The target is a bacterial HxlR family transcriptional regulator.

Target sequence: MKKKNYCDLLGCPVEVTLDLINGRWKGVVLFHLLESGCLRFNEIHRLLPGISQRLLTKQLRELEEAGLVLRTVYAEVPPRVEYRPTEEGESLQAVFDLLLQWGEGRLRRQHLVRSTGHSPDQPRHAKDVRAQGS

Starting nanobody, numbered sequentially along the chain: QVQLQESGGGLVQPGGSLRLSCAASGLTFSSYDASWYRQAPGKERELVATTNYDGSNPQYADSVKGRFTISRDNAKNTVSLQMNSLKPEDTAVYYCNLRYGNPEIRSEYWGQGTQVTVSS

Structure prediction before any mutation:
Amino acid sequence: MKKKNYCDLLGCPVEVTLDLINGRWKGVVLFHLLESGCLRFNEIHRLLPGISQRLLTKQLRELEEAGLVLRTVYAEVPPRVEYRPTEEGESLQAVFDLLLQWGEGRLRRQHLVRSTGHSPDQPRHAKDVRAQGS
Amino acid sequence: QVQLQESGGGLVQPGGSLRLSCAASGLTFSSYDASWYRQAPGKERELVATTNYDGSNPQYADSVKGRFTISRDNAKNTVSLQMNSLKPEDTAVYYCNLRYGNPEIRSEYWGQGTQVTVSS
């Protein structure tokens, strides 16, 4: 079954967006960075049980290469490594808000209970949360 | 096996410039963050400059910002430190450091150091 090709200039704009966040983990990694504002590798890893360290490294590198995530190695002893969304990464917040809203609606229509136990009405844009520690 | 060789140190007058270079072999260089450290006699070693494994987003100690520039060439497996406007306080042994980008894998290598002396 062939994909419809409505958008043919420089490729379909929807495909551009999907290519930036595709795969099992890349979108979820970016989502957690948008929620927390700034995280270290081990903090991201703990939020995503089941991802291997090597795959998380790969996902973060792809997000960096796409210009959505900024990686900083601070000049300290020992060095501190942190990840945060770029300005372009932050501009995807509205897209993730709509994805979350639609997904929550689908889970409710299918009478499914989310395994995490989080309330569906929790704030999704939590840049200030990092100031509260973790 | 893994080898890091620093070069470019020497004696220079205050206000002068030097360019340090570190050549790496025996590893996948682009998997490592690259840094320059320095240690003056009787002082603790300090991180002077660091750059991501792809050369992006360099960071500097406050004492060298605006004067030093770190760069790397992953095709040649080298990292360099351009040091301008040198001060007597910059006198130290400078060490090249490579640290694996995934902190869960503790893999780190050091060069033997190159002396930089800033003196009238």
């Amino acid at each position: 079954m062939k994909k419809k090709n409505y958008c043919d200039l420089l490729g379909c704009p929807v495909e551009v967006t999907l290519d930036l966040i595709n795969g099992r983990w890349k979108g979820v990694v970016l989502f957690h960075l948008l929620e927390s504002g700034c995280l270290r590798f081990n903090e991201i890893h703990r939020l995503l049980p089941g991802i291997s360290q090597r795959l998380l490294t790969k996902q973060l590198r792809e997000l960096e290469e796409a210009g959505l995530v900024l990686r900083t190695v601070y000049a300290e002893v020992p060095p501190r490594v942190e990840y945060r969304p770029t300005e372009e990464g932050e501009s995807l917040q509205a897209v993730f808000d709509l994805l979350l809203q639609w997904g929550e609606g689908r889970l409710r229509r299918q009478h499914l209970v989310r395994s995490t136990g989080h309330s569906p009405d929790q704030p999704r844009h939590a840049k200030d949360v990092r100031a509260q520690g973790s | 096996q893994v080898q890091l060789q620093e070069s470019g140190g020497g004696l220079v007058q205050p206000g002068g410039s030097l360019r340090l270079s570190c050549a790496a072999s025996g590893l996948t260089f682009s998997s490592y963050d690259a840094s320059w450290y320095r240690q003056a006699p009787g002082k603790e070693r300090e991180l002077v400059a660091t750059t991501n494994y792809d050369g992006s987003n360099p960071q500097y100690a406050d004492s060298v910002k605006g004067r030093f520039t770190i760069s790397r060439d992953n095709a040649k497996n080298t990292v360099s430190l351009q040091m301008n406007s040198l001060k007597p306080e910059d006198t130290a042994v400078y060490y090249c450091n490579l640290r694996y980008g995934n902190p869960e894998i503790r893999s780190e290598y050091w060069g033997q150091g190159t002396q930089v002396t800033v003196s009238s």

All structures and binding outcomes here were computed, and none was measured.

## Step 1: Glu104

Swapping the binder's glutamate 104 to leucine was a drop, with far worse predicted binding. In CDR3, the glutamate had rested against the target's Phe41 and hydrogen-bonded to its Gln53. Leucine cannot make that bond, which may have mattered in this design, but the variant could not be placed reliably.

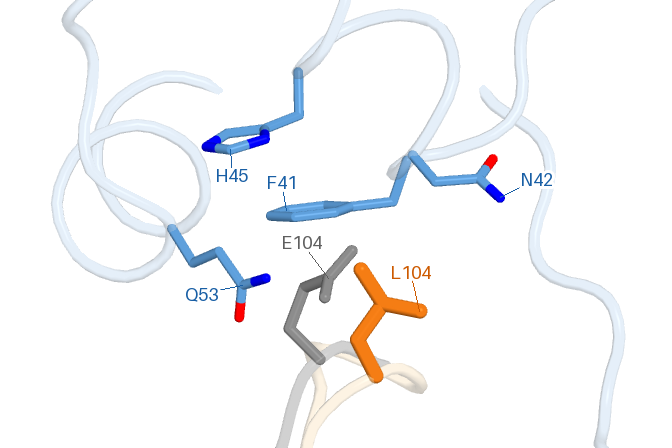
Glutamate 104 (gray, old) to leucine (orange, new), with the target's Phe41, Asn42, His45 and Gln53 in blue. The close-ups each come from a single predicted structure, whose polar contacts are dashed; a bond that most other predictions lack is treated as absent in the text.

## Step 2: Ile105

The isoleucine 105 to tyrosine variant was predicted to bind much less tightly than the starting design. This CDR3 residue had no consistent contact with the target, and the variant had no dependable binding geometry, so the contacts leave the loss unexplained.

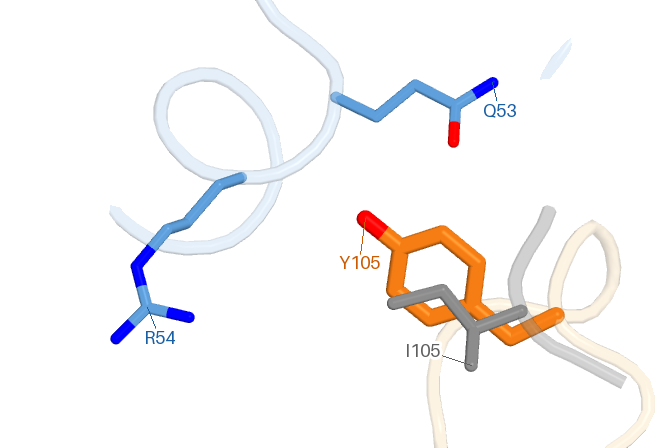
Isoleucine 105 to tyrosine, with the target's Gln53 and Arg54.

## Step 3: Asn57

For asparagine 57 to methionine, the predicted verdict was strongly unfavorable. The CDR2 asparagine had touched the target's Leu70 and hydrogen-bonded to its Thr72 and Arg71 backbone. The variant's placement was uncertain, but methionine lacks the amide that probably held this loop against the target's strand.

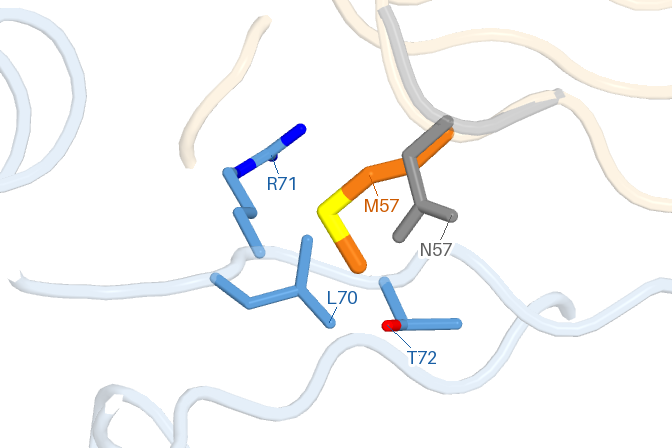
Asparagine 57 to methionine, laid onto the earlier design's pose, with the target's Leu70, Arg71 and Thr72.

## Step 4: Thr50

Threonine 50 to valine was judged better in predicted binding and became the best design so far. In CDR2, threonine had touched the target's Val73, and valine reached Ala75 as well, although the binder's Asn57 lost contact with the target's Leu70. Replacing a hydroxyl with a methyl at nearly constant size plausibly suited this small nonpolar patch.

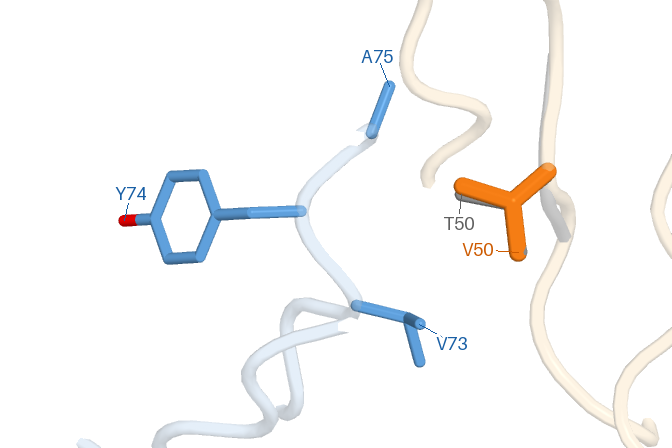
Threonine 50 to valine, with the target's Val73, Tyr74 and Ala75.

## Step 5: Val50

Valine 50 to methionine was a drop, predicted to bind far worse. Methionine kept the target's Val73 and Ala75 and reached Pro79, while the binder's Gln59 gained a hydrogen bond to the Val73 backbone. However, the binder's framework Leu47 lost the target's Glu76 and Pro79, and its Asn52 lost a bond to the target's Arg71 backbone. The longer side chain seems to have made room at its neighbors' expense.

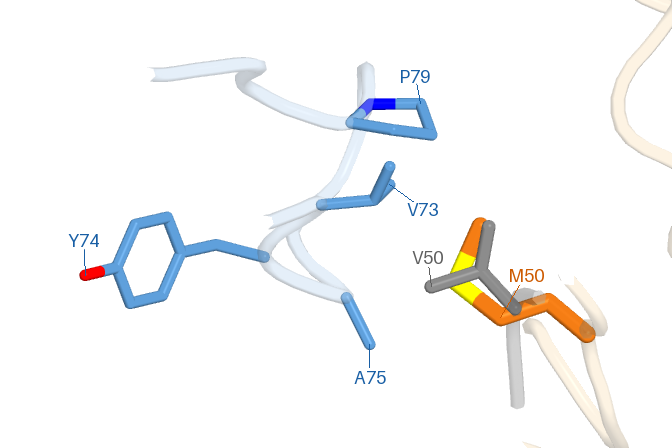
Valine 50 to methionine, with the target's Val73, Tyr74, Ala75 and Pro79.

## Step 6: Val50 and Tyr53

The variant combining valine 50 to tyrosine and tyrosine 53 to aspartate was expected to bind much less tightly than the best design so far. No reliable complex emerged. A ring at 50 might crowd the target's Val73 and Ala75. In CDR2, Tyr53 had lain against the target's Arg61 and Arg71 and hydrogen-bonded to Glu64, which an aspartate could repel. Either swap could have been responsible.

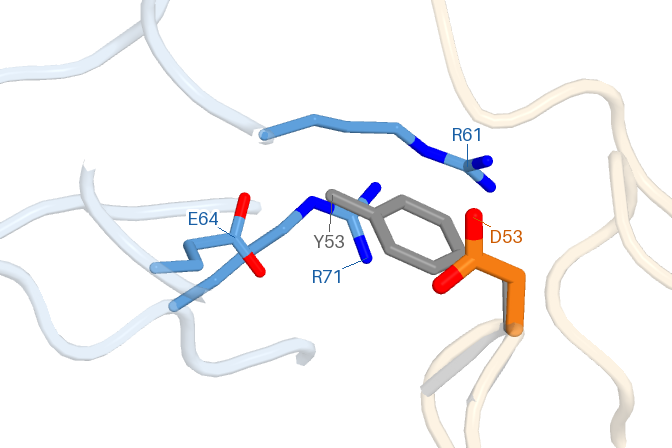
Tyrosine 53 to aspartate, laid onto the earlier design's pose, with the target's Arg61, Glu64 and Arg71.

## Step 7: Asp33

For aspartate 33 to glutamate, the computed verdict was heavily unfavorable. The CDR1 aspartate had formed a salt bridge with the target's Arg71, and the variant could not be positioned with confidence. Since glutamate keeps the charge and adds a methylene, the bridge probably depended on the shorter reach.

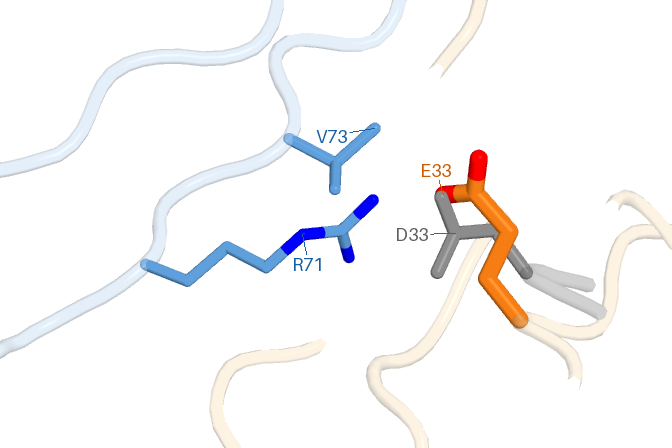
Aspartate 33 to glutamate, with the target's Arg71 and Val73.

## Step 8: Gln59

Glutamine 59 to isoleucine was judged far worse in predicted binding. The glutamine, in CDR2, had stretched along the target's Thr72, Val73 and Tyr74. A branched, nonpolar side chain may fit poorly beside that strand's polar backbone, though the variant gave no trustworthy structure to check.

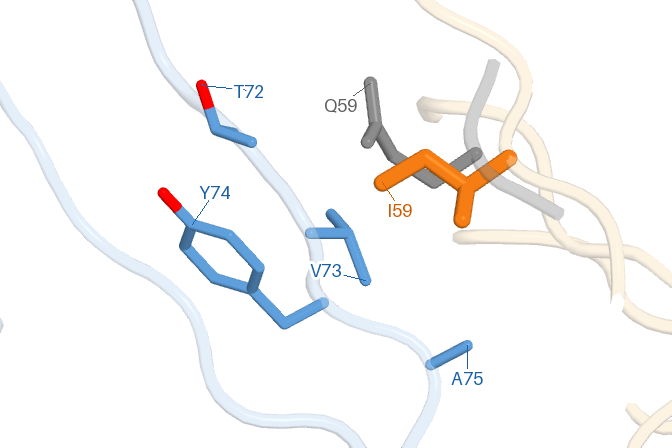
Glutamine 59 to isoleucine, with the target's Thr72, Val73, Tyr74 and Ala75.

## Step 9: Gly101

Glycine 101 to isoleucine was a keeper, predicted to bind better than the Val50 design it built on. The CDR3 glycine had offered only a backbone hydrogen bond to the target's Arg71. Isoleucine retained it and added side-chain contact with Thr57 and Arg71, apparently filling vacant space. The binder's Asp54 also no longer sat close to the like-charged Glu64 of the target.

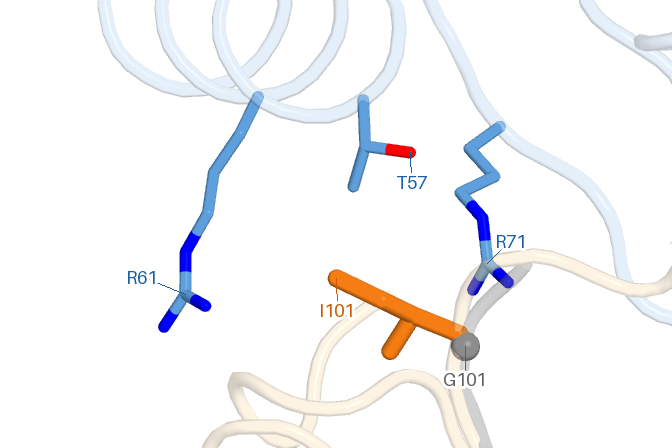
Glycine 101 to isoleucine, with the target's Thr57, Arg61 and Arg71.

## Step 10: Ser30 and Arg99

With serine 30 to aspartate and arginine 99 to aspartate, the binder was predicted to hold much less tightly. In CDR1, residue 30 kept its backbone hydrogen bond to the target's Arg61. In CDR3, Asp99 lost the arginine's contact with the target's Pro79, and the binder's Leu47 came away from the target's Glu76. That suggests a loosened grip on this target loop, but neither swap was tested alone.

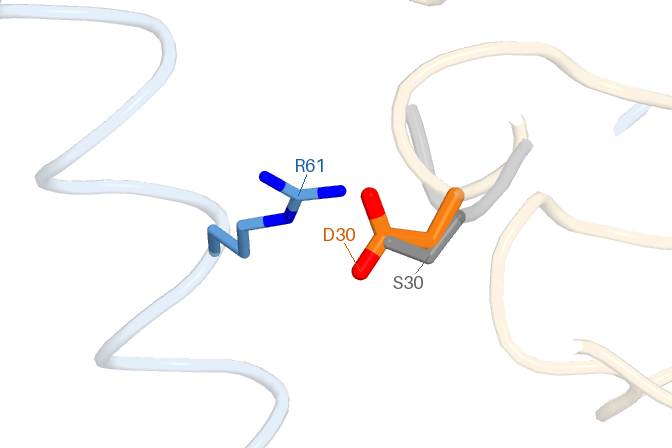
Serine 30 to aspartate, with the target's Arg61.

## Step 11: Glu104

For glutamate 104 to leucine, now alongside Val50 and Ile101, the predicted verdict was neutral, and the swap was not carried forward. Here the glutamate had touched the target's Phe41 and Asn42 without bonding to Gln53, and leucine touched all of them. The contrast with step 1 may mean that there was no longer a hydrogen bond to lose, or that the improved interface could absorb the change.

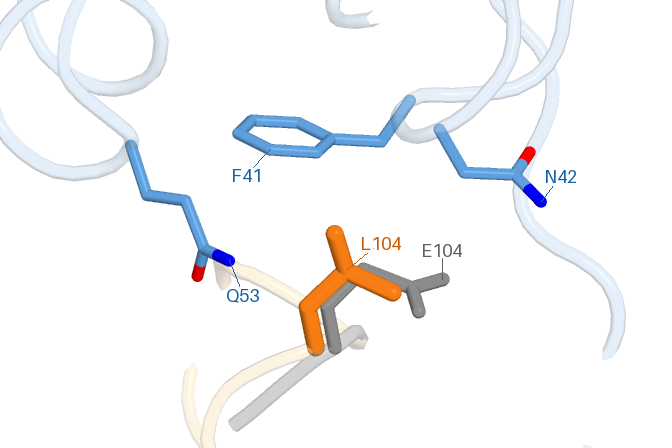
Glutamate 104 to leucine, with the target's Phe41, Asn42 and Gln53.

## Step 12: Asn52

Asparagine 52 to aspartate was judged far worse in computed binding, and its placement was unreliable. The CDR2 asparagine had hydrogen-bonded to both the backbone and side chain of the target's Arg71. An acid beside an arginine looks attractive, but aspartate lacks the amide's hydrogen-bond donor, which the backbone probably needed.

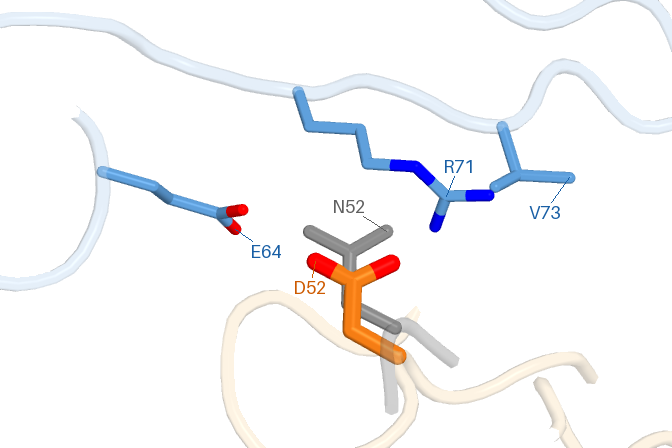
Asparagine 52 to aspartate, with the target's Glu64, Arg71 and Val73.

## Step 13: Val50 and Ile101

Valine 50 to threonine together with isoleucine 101 to alanine was a drop, with far worse predicted binding. Thr50 lost the target's Ala75, and Ala101 kept only the backbone bond to its Arg71. The binder's Asp54 again approached the target's Glu64, and its Glu104 gained contact with the target's Gln53. Largely undoing both earlier gains supported the value of nonpolar contact here, without separating the two positions.

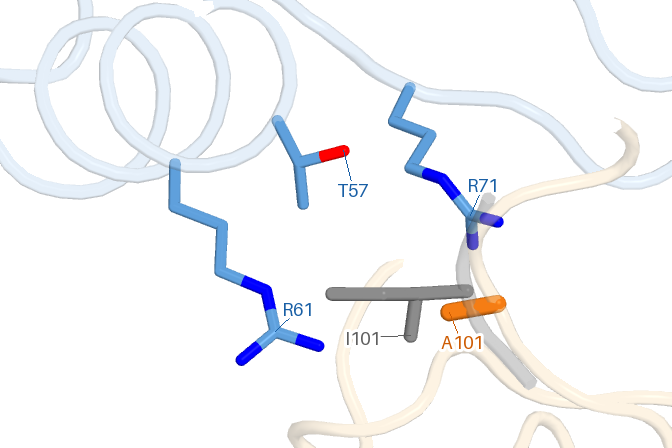
Isoleucine 101 to alanine, with the target's Thr57, Arg61 and Arg71.

## Step 14: Ile101 and Ile105

The variant with isoleucine 101 to tyrosine and isoleucine 105 to glutamine was predicted to bind more tightly, and both swaps were carried forward. Tyr101 kept isoleucine's contacts with the target's Thr57 and Arg71, including the backbone bond. It also reached the target's Arg61, Glu64 and Tyr83, hydrogen-bonding to the last two. Residue 105 only grazed the target's Gln53 before and after. A ring with a polar tip seems well suited to this mixed pocket, though the tyrosine's contribution was not isolated.

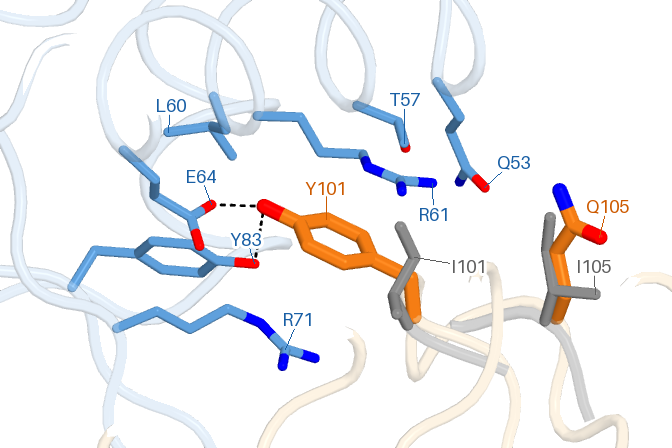
Isoleucine 101 to tyrosine and isoleucine 105 to glutamine, with the target's Gln53, Thr57, Leu60, Arg61, Glu64, Arg71 and Tyr83.

## Step 15: Pro103

For proline 103 to leucine, the predicted verdict was sharply unfavorable. Proline had nestled against the target's Phe41 and Val81, whereas leucine kept only Phe41. The binder's Tyr101 traded its hydrogen bond to the target's Glu64 for one to Arg61. The binder's Ser30 lost its bond to Arg61, and its Tyr53 made less contact with Glu64. Such scattered changes suggest that proline had been holding CDR3 in shape.

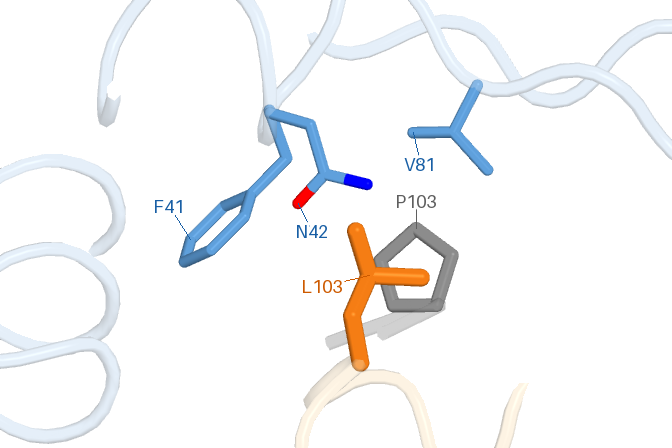
Proline 103 to leucine, with the target's Phe41, Asn42 and Val81.

## Step 16: Asn57 and Glu104

Asparagine 57 to isoleucine with glutamate 104 to glutamine was judged far worse in predicted binding. Ile57 still touched the target's Leu70 but lost the hydrogen bonds to Arg71 and Thr72, while Gln104 kept glutamate's contacts with the target's Asn42 and Gln53. The binder's Leu47, Gln59 and Pro103 also lost the target's Glu76, Val73 and Val81, respectively. Step 3 makes position 57 the likelier cause, although this pair could not prove it.

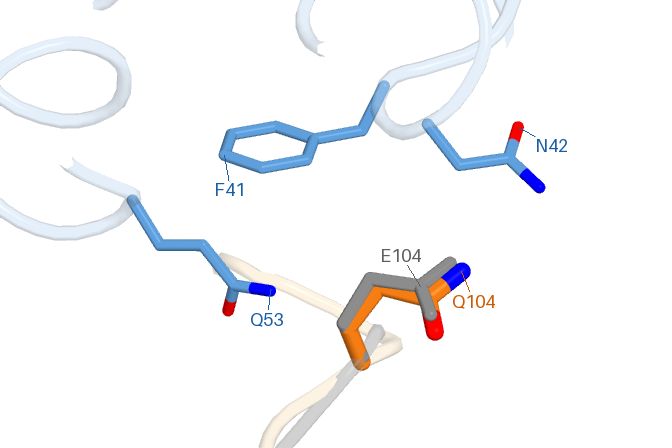
Glutamate 104 to glutamine, with the target's Phe41, Asn42 and Gln53.

## What the target wants

The best design overall came from step 14 and carried Val50, Tyr101 and Gln105. It had a confidently modelled interface and was predicted to bind far better than the start.

Final sequence: QVQLQESGGGLVQPGGSLRLSCAASGLTFSSYDASWYRQAPGKERELVAVTNYDGSNPQYADSVKGRFTISRDNAKNTVSLQMNSLKPEDTAVYYCNLRYYNPEQRSEYWGQGTQVTVSS

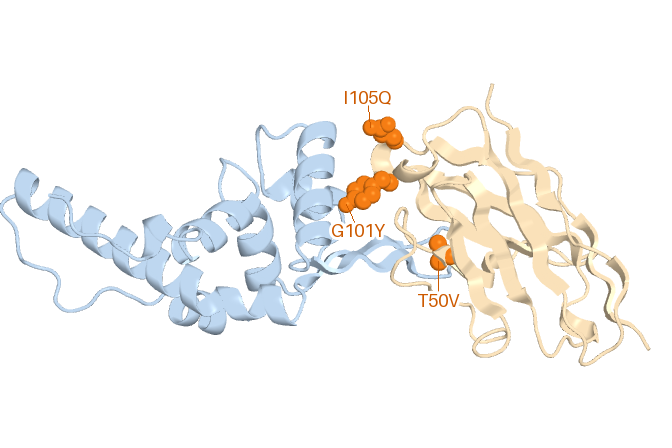
The final complex, with the target in pale blue, the binder in pale orange and side chains that differ from the start as orange spheres.

The predictions favor a binder organized around the target's Arg71 and its strand. That means a short acid at binder position 33, asparagines at 52 and 57 for hydrogen bonding, and glutamine at 59. They favor a compact nonpolar residue at 50 against the target's Val73 and Ala75. At 101 they favor bulk, with tyrosine in the best design bonding to the target's Glu64 and Tyr83. Proline at 103 suits the target's Phe41 and Val81. The binder's Tyr53, beside the target's Arg61 and Glu64, and its Leu47 and Arg99, against the target's Pro79, also look worth keeping, though none was tested alone.

The predictions argue against lengthening the side chains at 33 or 50, putting an acid at 52, making 57 or 59 nonpolar, replacing Pro103 with leucine, or placing tyrosine at 105. Leucine at 104 was tolerated only in an improved design, and even there brought no predicted gain.